# Tuning a minibinder against a muconolactone isomerase domain

The target is a muconolactone isomerase domain-containing protein.

Target sequence: MNFTLPLLMTLLPAAVIAQSQSGATSGMTNPPVPKTTEVLVIETPKQGVTFQQIIAVMPDEVRATAQLYLDGKIRQWYSRGDGRGVVFIIDATSEDEAKAIVESLPLSKQQLLDHQYVALGPFMPLRMLIGPAAQR

Starting minibinder: EEEEELLEELEEIIEELQEFFIFFMFELYERLGVFLKPYKKAIKELIDDKEEGKEEYEEIIDIVFEVFEEILEKLMEIYEEELEEIEEMEEELQ

This is the structural model for those sequences.
Amino acid sequence: MNFTLPLLMTLLPAAVIAQSQSGATSGMTNPPVPKTTEVLVIETPKQGVTFQQIIAVMPDEVRATAQLYLDGKIRQWYSRGDGRGVVFIIDATSEDEAKAIVESLPLSKQQLLDHQYVALGPFMPLRMLIGPAAQR
Amino acid sequence: EEEEELLEELEEIIEELQEFFIFFMFELYERLGVFLKPYKKAIKELIDDKEEGKEEYEEIIDIVFEVFEEILEKLMEIYEEELEEIEEMEEELQ
Repeated sequence: MNFTLPLLMTLLPAAVIAQSQSGATSGMTNPPVPKTTEVLVIETPKQGVTFQQIIAVMPDEVRATAQLYLDGKIRQWYSRGDGRGVVFIIDATSEDEAKAIVESLPLSKQQLLDHQYVALGPFMPLRMLIGPAAQR
Repeated sequence: EEEEELLEELEEIIEELQEFFIFFMFELYERLGVFLKPYKKAIKELIDDKEEGKEEYEEIIDIVFEVFEEILEKLMEIYEEELEEIEEMEEELQ
């Protein structure tokens, strides 16, 4: 009585599928590297920072910010729509350059803010947005 | 026990007051950038002609900051009045 033989024939396809996908990322191994032409900086008050702590520094902060803006190092800034901080657009070609500019500001020197940096550049080639056509 | 619930509610209101005034301060800060935008272009043109644009640039910045500092003082006064009212309510419950 051989009732076990038919069940073994249904488990083989999984290994074949795994091998056929090995090339899915090969078209992405050498994408064009976008040039950094500006840096997005997201600033959020640290947990537990009070209004009194921030407003005490704000006169110095706005003077330094306005100077950097009029000098062209800060291209724009925005209040976050969620009320949790500020966003800068920095004229910089690397995150380290933007970090040197922004973290020299008084609020950052007082260690009142957390920072997130996102390097930005020209829109990447359409080929990268569509993804690799590895399985055409 | 009802008094402890009221005290917890007042502490939450204080936290909301903090967040609300921080939000207003960042909105005011953003509007400074909008206000400076037309001056950035004009000042850059003056500086490219050399020397004379720098003094006008500094004068405009000083005027803007005097106004901004007066607004910050008023904002702090309003915040302190609101906070004092809440803290008086907390003291009455303790």

Every structure and binding effect here is computed, not measured.

## 1. p.Phe26Tyr and p.Met76Ile

Binder Phe26 rests on target Pro45, Gly85 and Val86, and binder Met76 on target Phe51, Gln52 and Ile55. Does this variant enhance binding?

Prediction: No, it sharply reduces binding. No reliable complex emerges. An added hydroxyl or a branched side chain may fit these largely nonpolar patches poorly.

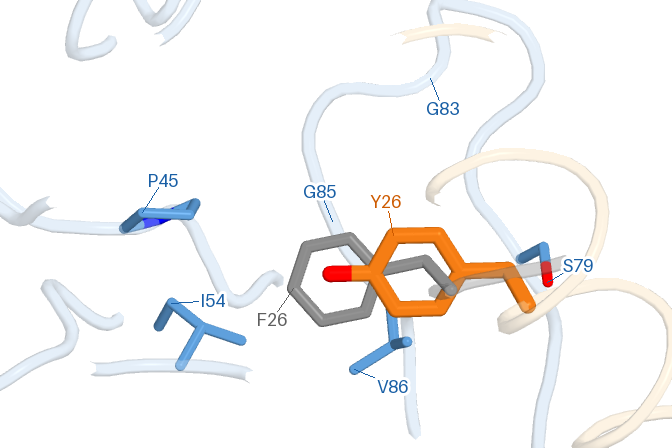
p.Phe26Tyr near target Pro45, Gly85 and Val86, with the old side chain gray, the new one orange and target residues blue. Dashes in these pictures mark polar contacts in a single prediction; the description keeps to bonds found in a majority of the models.

## 2. p.Leu83Phe

Leu83, on the binder's second helix, makes no lasting target contact. What's the likely effect of phenylalanine?

Prediction: Likely a large loss in binding. The binder's placement becomes uncertain, which the contacts don't explain.

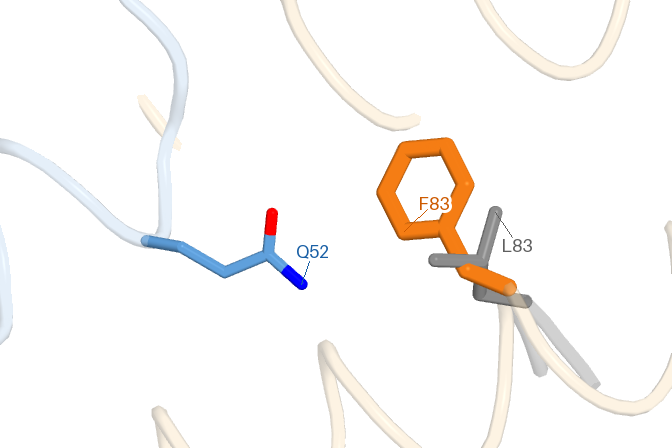
p.Leu83Phe near target Gln52, overlaid on the earlier pose.

## 3. p.Tyr29Leu and p.Tyr57Leu

Binder Tyr29 nestles among target Met58, Val62, Trp77, Val86 and Phe88, hydrogen-bonding to Glu61 and Thr65. Binder Tyr57 touches target Leu70 and hydrogen-bonds to Gln67 and Asp71. Would two leucines strengthen the grip?

Prediction: No, they weaken it. Binder Leu29 keeps a backbone hydrogen bond to target Trp77 but misses Val86 and Phe88, while binder Leu57 disengages. Losing both tyrosines' reach and hydroxyls probably hurts.

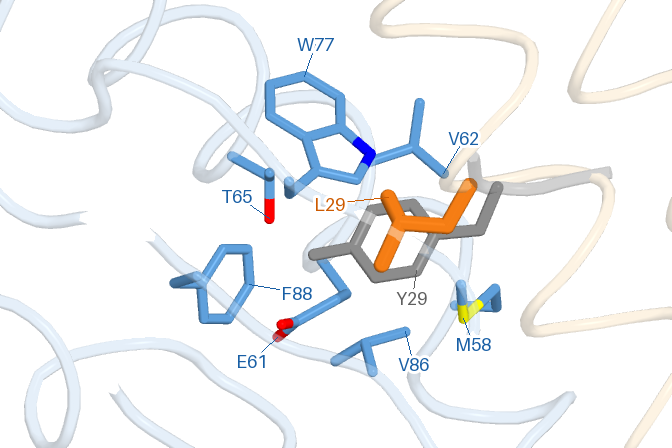
p.Tyr29Leu among target Met58, Glu61, Thr65 and Trp77.

## 4. p.Phe23Lys

Phe23, on the binder's first helix, touches only target Gly83. Does the lysine variant bind more tightly than the starting design?

Prediction: Yes, it binds more tightly and becomes the current lead. Binder Lys23 still meets that glycine, and binder Met25 gains target Ile55, though contacts with Ser79 and Leu70 fade. A lightly packed site may suit a water-friendly side chain.

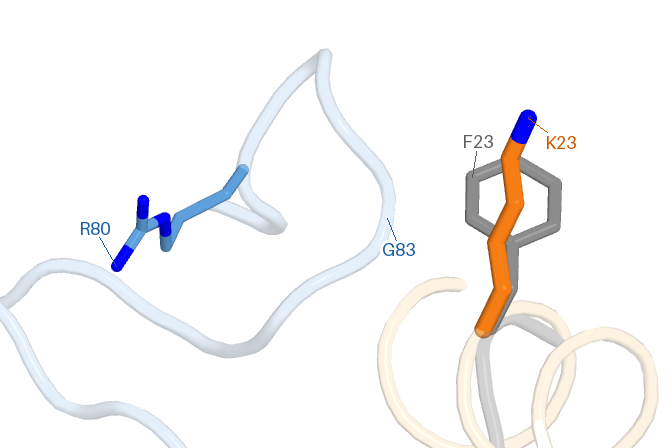
p.Phe23Lys beside target Arg80 and Gly83.

## 5. p.Gly33Tyr

Binder Gly33 only grazes target Tyr69 and Trp77. Does tyrosine enhance binding?

Prediction: No, binding falls steeply, with no dependable pose. The gap is probably too narrow for a ring.

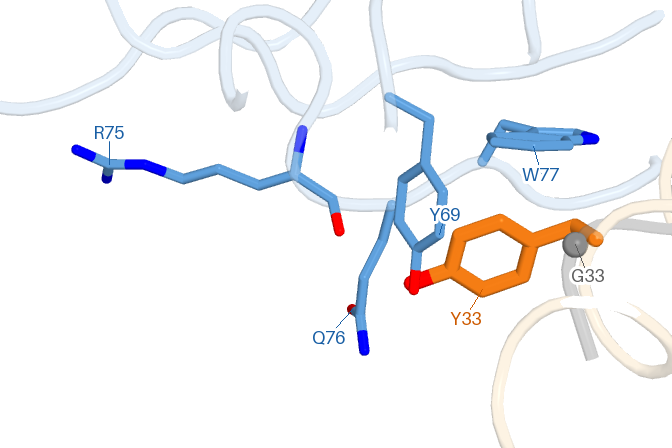
p.Gly33Tyr by target Tyr69 and Trp77, overlaid on the earlier pose.

## 6. p.Ile22Val and p.Phe68Glu

Binder Ile22 lies against target Phe51 and Ile54, and binder Phe68 against target Val62. What's the likely effect of this pair?

Prediction: Likely a large loss. The model finds no convincing arrangement. Valine trims hydrophobic surface and glutamate brings charge to a greasy patch, so either could be responsible.

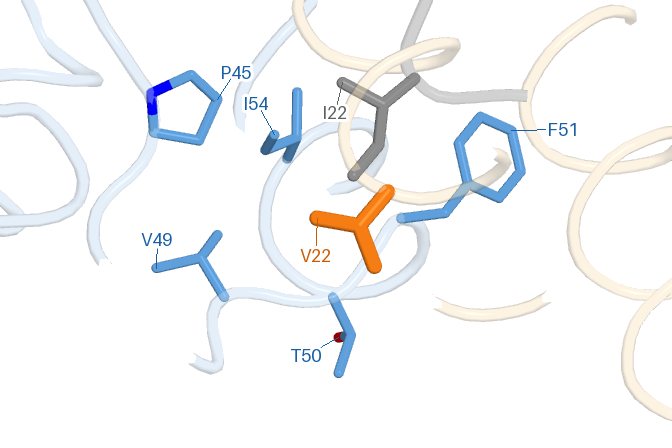
p.Ile22Val near target Phe51 and Ile54, overlaid on the earlier pose.

## 7. p.Glu51Lys and p.Tyr57Lys

In the current lead, neither the binder's loop residue Glu51 nor its Tyr57 touches the target consistently. Would two lysines strengthen the grip?

Prediction: Yes, they strengthen it, and both carry forward. Binder Lys57 lies along target Leu70 and forms a salt bridge with Asp71, while binder Lys51 stays clear. The charge pairing is a plausible cause, though neither mutation is tested alone.

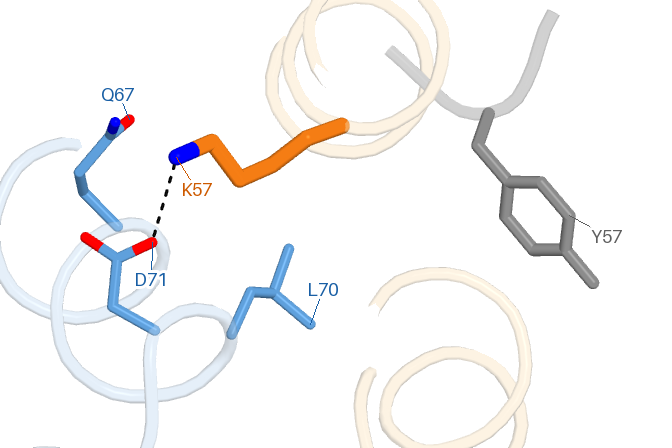
p.Tyr57Lys near target Leu70 and Asp71, with the old binder overlaid on the new pose.

## 8. p.Leu75Trp

Binder Leu75 sits against target Phe51. Does the tryptophan variant bind more tightly than the current lead?

Prediction: No, binding is far weaker. Despite its size, the new ring only brushes target Phe51 and Ile55, suggesting it cannot settle where leucine fits.

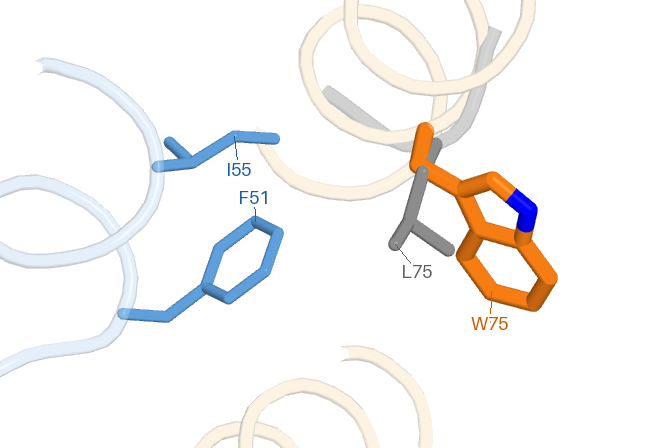
p.Leu75Trp beside target Phe51 and Ile55.

## 9. p.Met25Leu, p.Gly33Ala and p.Phe65Met

Binder Met25 contacts target Phe51, Ile55 and Met58. Binder Gly33 skims target Tyr69 and Trp77, and binder Phe65 covers target Pro59 and Arg63. Does this trio enhance binding?

Prediction: Yes, it enhances binding and becomes the current lead. Binder Leu25 adds target Ile54, binder Ala33 settles on target Trp77, and binder Met65 adds target Val62. Snugger nonpolar packing may explain the gain, and alanine generally favors helices, but individual contributions are unresolved.

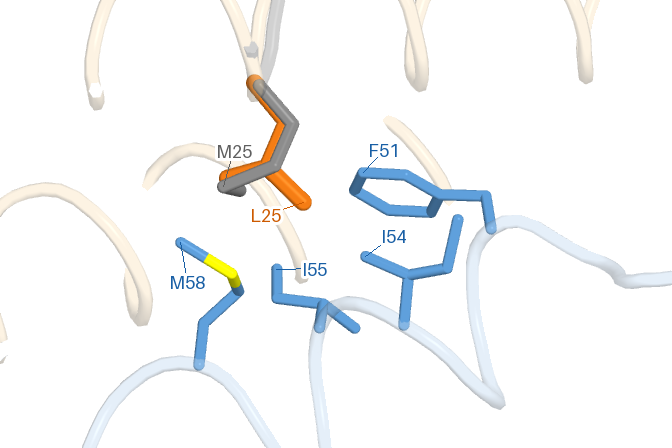
p.Met25Leu against target Phe51, Ile54, Ile55 and Met58.

## 10. p.Leu25Phe, p.Phe26Ala and p.Met76Ile

Binder Leu25 spans target Phe51, Ile54, Ile55 and Met58. Binder Phe26 covers target Pro45, Ile54, Gly85 and Val86, and binder Met76 meets target Ile55. What's the likely effect?

Prediction: Likely a severe loss, with no trustworthy pose. One site may be crowded and its neighbor emptied. The isoleucine, shared with variant 1, is also suspect.

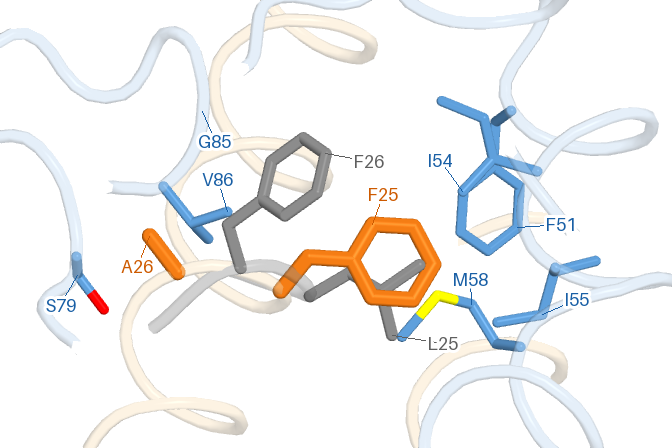
p.Leu25Phe and p.Phe26Ala near target Phe51, Ile54 and Val86.

## 11. p.Glu27Gln, p.Leu32Val and p.Leu36Ala

Binder Glu27 grazes target Ser79, binder Leu32 contacts target Val62 and Trp77, and binder Leu36 reaches target Ala66, Tyr69 and Leu70. Would these mutations strengthen the grip?

Prediction: No, they weaken it greatly. The glutamine and valine keep their predecessors' partners, but binder Ala36 retains only target Tyr69, and binder Tyr29 loses its packing against target Trp77. Thinner hydrophobic coverage is a likely reason.

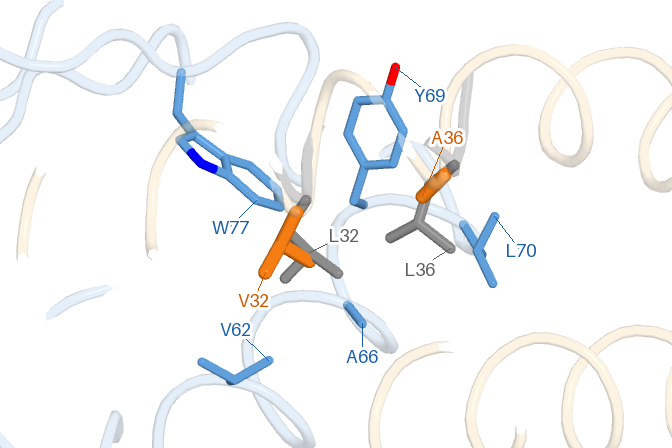
p.Leu32Val and p.Leu36Ala facing target Val62, Tyr69 and Trp77.

## 12. p.Lys37Arg and p.Glu91Lys

Binder Lys37 hardly reaches target Tyr69, and binder Glu91 has no regular partner. Does this variant bind more tightly than the current lead?

Prediction: No, binding is essentially unchanged, and neither mutation is kept. Binder Arg37 hydrogen-bonds to target Gln76, while binder Lys91 stays unengaged. A peripheral hydrogen bond may offer little over one with water.

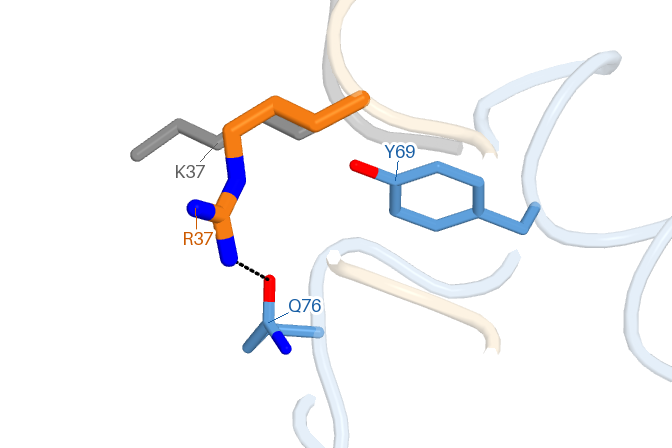
p.Lys37Arg near target Tyr69 and Gln76.

## 13. p.Phe26Tyr, p.Leu36Phe and p.Lys37Arg

Binder Phe26 occupies the target patch around Pro45 and Val86, while binder Leu36 and, faintly, Lys37 meet the target around Tyr69. Does this combination enhance binding?

Prediction: No, it greatly reduces binding. None of the new residues holds a contact, and binder Tyr29 loses its hydrogen bond to target Glu61. Since variant 12 tolerates the arginine, the two enlarged side chains at 26 and 36 are likelier causes.

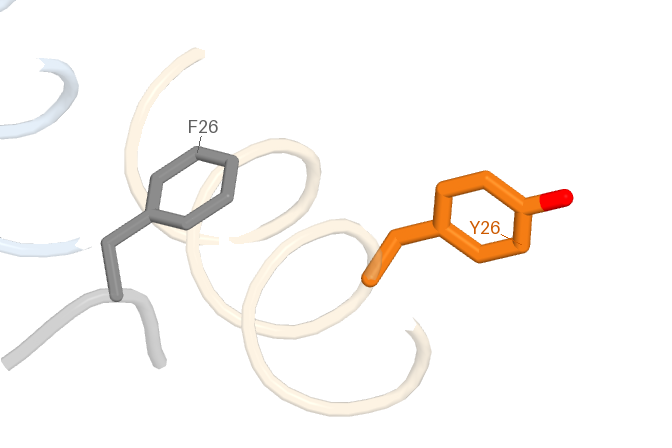
p.Phe26Tyr, with the old binder overlaid on the new pose and no target residue near enough to draw.

## 14. p.Phe68Leu

Binder Phe68 presses on target Met58 and Val62. What's the likely effect of leucine?

Prediction: Likely a large loss. Binder Leu68 keeps only target Val62, and binder Leu72 also loses target Met58. Hydrophobicity alone seems insufficient here: the ring's bulk probably supports the surrounding packing.

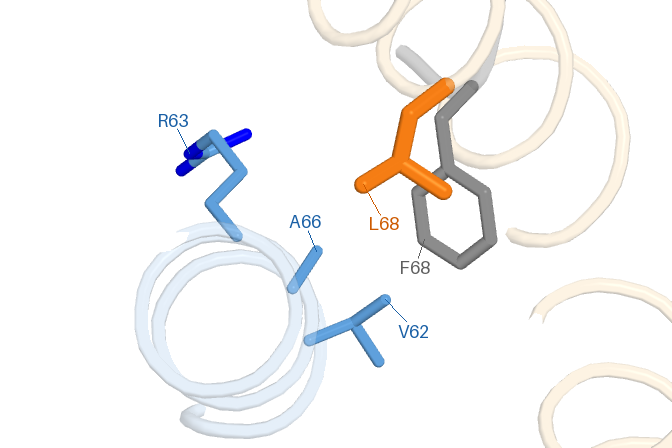
p.Phe68Leu near target Val62, with the old binder overlaid on the new pose.

## 15. p.Lys57Arg and p.Leu83Thr

Binder Lys57 touches target Leu70 and pairs with Asp71, while binder Leu83 just skims target Gln52. Would these mutations strengthen the grip?

Prediction: No, binding stays roughly where it was, so the current lead stands. Binder Arg57 preserves the salt bridge and adds target Gln67, while binder Thr83 has no lasting contact. Either positive side chain appears to serve at 57.

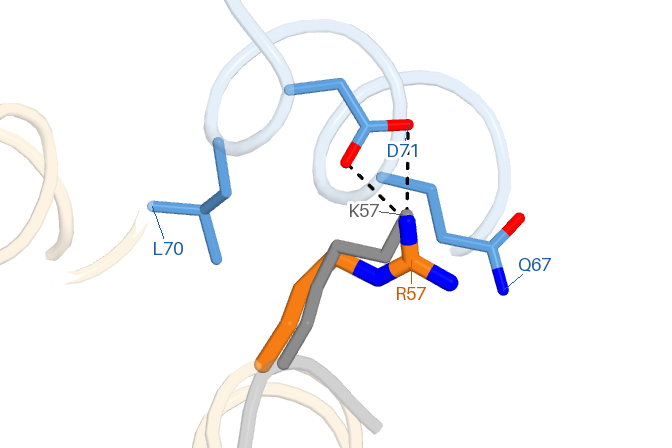
p.Lys57Arg by target Gln67, Leu70 and Asp71, with the old binder overlaid on the new pose.

## 16. p.Ile22Trp, p.Glu30Leu and p.Leu75Glu

Binder Ile22 and Leu75 both touch target Phe51, with Ile22 also reaching Ile54. Binder Glu30 lies on target Tyr78 and hydrogen-bonds to Ser79. Does this variant bind more tightly than the current lead?

Prediction: No, binding is much weaker. Binder Trp22 adds target Pro45 and Thr50, but binder Glu75 disengages, and binder Leu30 and Gln18 lose hydrogen bonds to target Ser79 and Phe51, respectively. These losses may outweigh the extra packing.

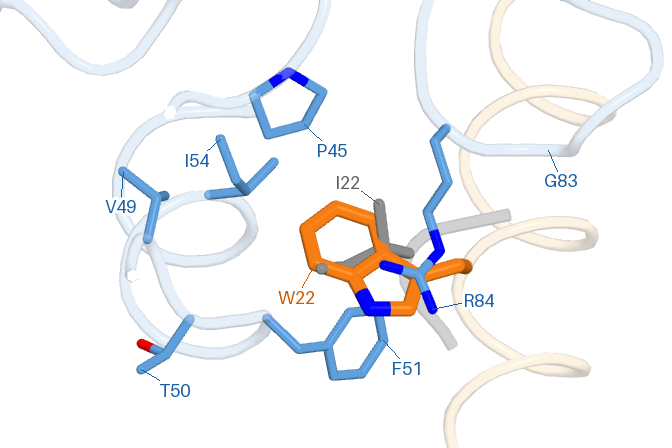
p.Ile22Trp among target Pro45, Thr50, Phe51 and Ile54.

## 17. p.Tyr29Lys and p.Lys40Arg

Binder Tyr29 fills the target pocket around Glu61, Thr65 and Trp77. Binder Lys40 touches target Tyr69 and hydrogen-bonds to Arg75's backbone. Does this pair enhance binding?

Prediction: No, it reduces binding. Binder Lys29 forms a salt bridge with target Glu61, and binder Arg40 adds backbone hydrogen bonds to target Tyr69 and Ile74. However, the lysine misses target Met58, Val62, Val86 and Phe88. As with leucine, the pocket is probably underfilled.

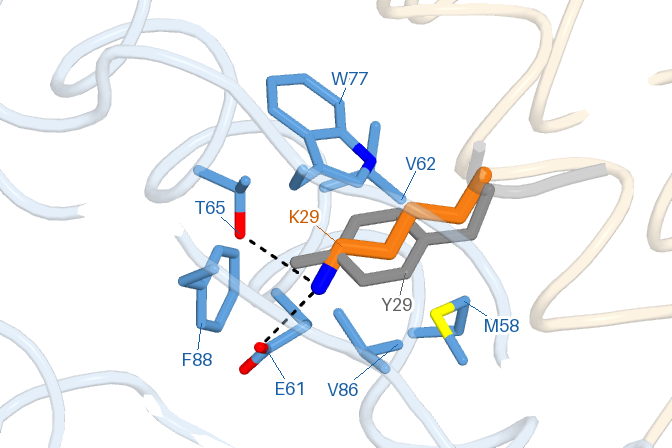
p.Tyr29Lys among target Glu61, Thr65, Trp77 and Phe88.

## What this target wants

The best design is variant 9, predicted to bind far better than the start. It carries p.Phe23Lys, p.Met25Leu, p.Gly33Ala, p.Glu51Lys, p.Tyr57Lys and p.Phe65Met.

Final sequence: EEEEELLEELEEIIEELQEFFIKFLFELYERLAVFLKPYKKAIKELIDDKKEGKEEKEEIIDIVMEVFEEILEKLMEIYEEELEEIEEMEEELQ

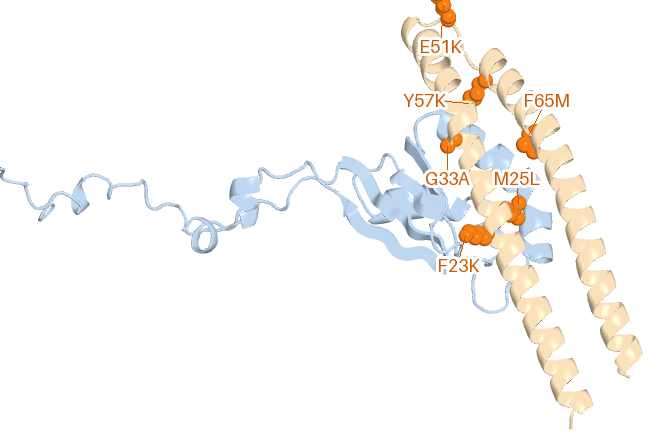
The final complex, with the target pale blue, the binder pale orange and mutated side chains as orange spheres.

The predictions favor a closely fitted hydrophobic core. Binder Tyr29 anchors it, combining ring packing with hydrogen bonds to target Glu61 and Thr65. Binder Ile22, Leu25 and Leu75 surround target Phe51, binder Phe26 covers target Pro45 and Val86, and binder Phe68 braces target Met58 and Val62. Along the binder, the favored design also has leucines at 32, 36 and 72, a small alanine at 33 and a flexible methionine at 65.

At the edges, the predictions favor polar binder residues: lysine at 23, Glu30 facing target Ser79, and lysine or arginine at 57 opposite target Asp71.

They argue against bulky rings at binder positions 33, 75 and 83, and against shrinking Phe68. Less certainly, because those mutations come in groups, they discourage replacing Phe26, Tyr29 or Leu36, or putting charge into the hydrophobic core.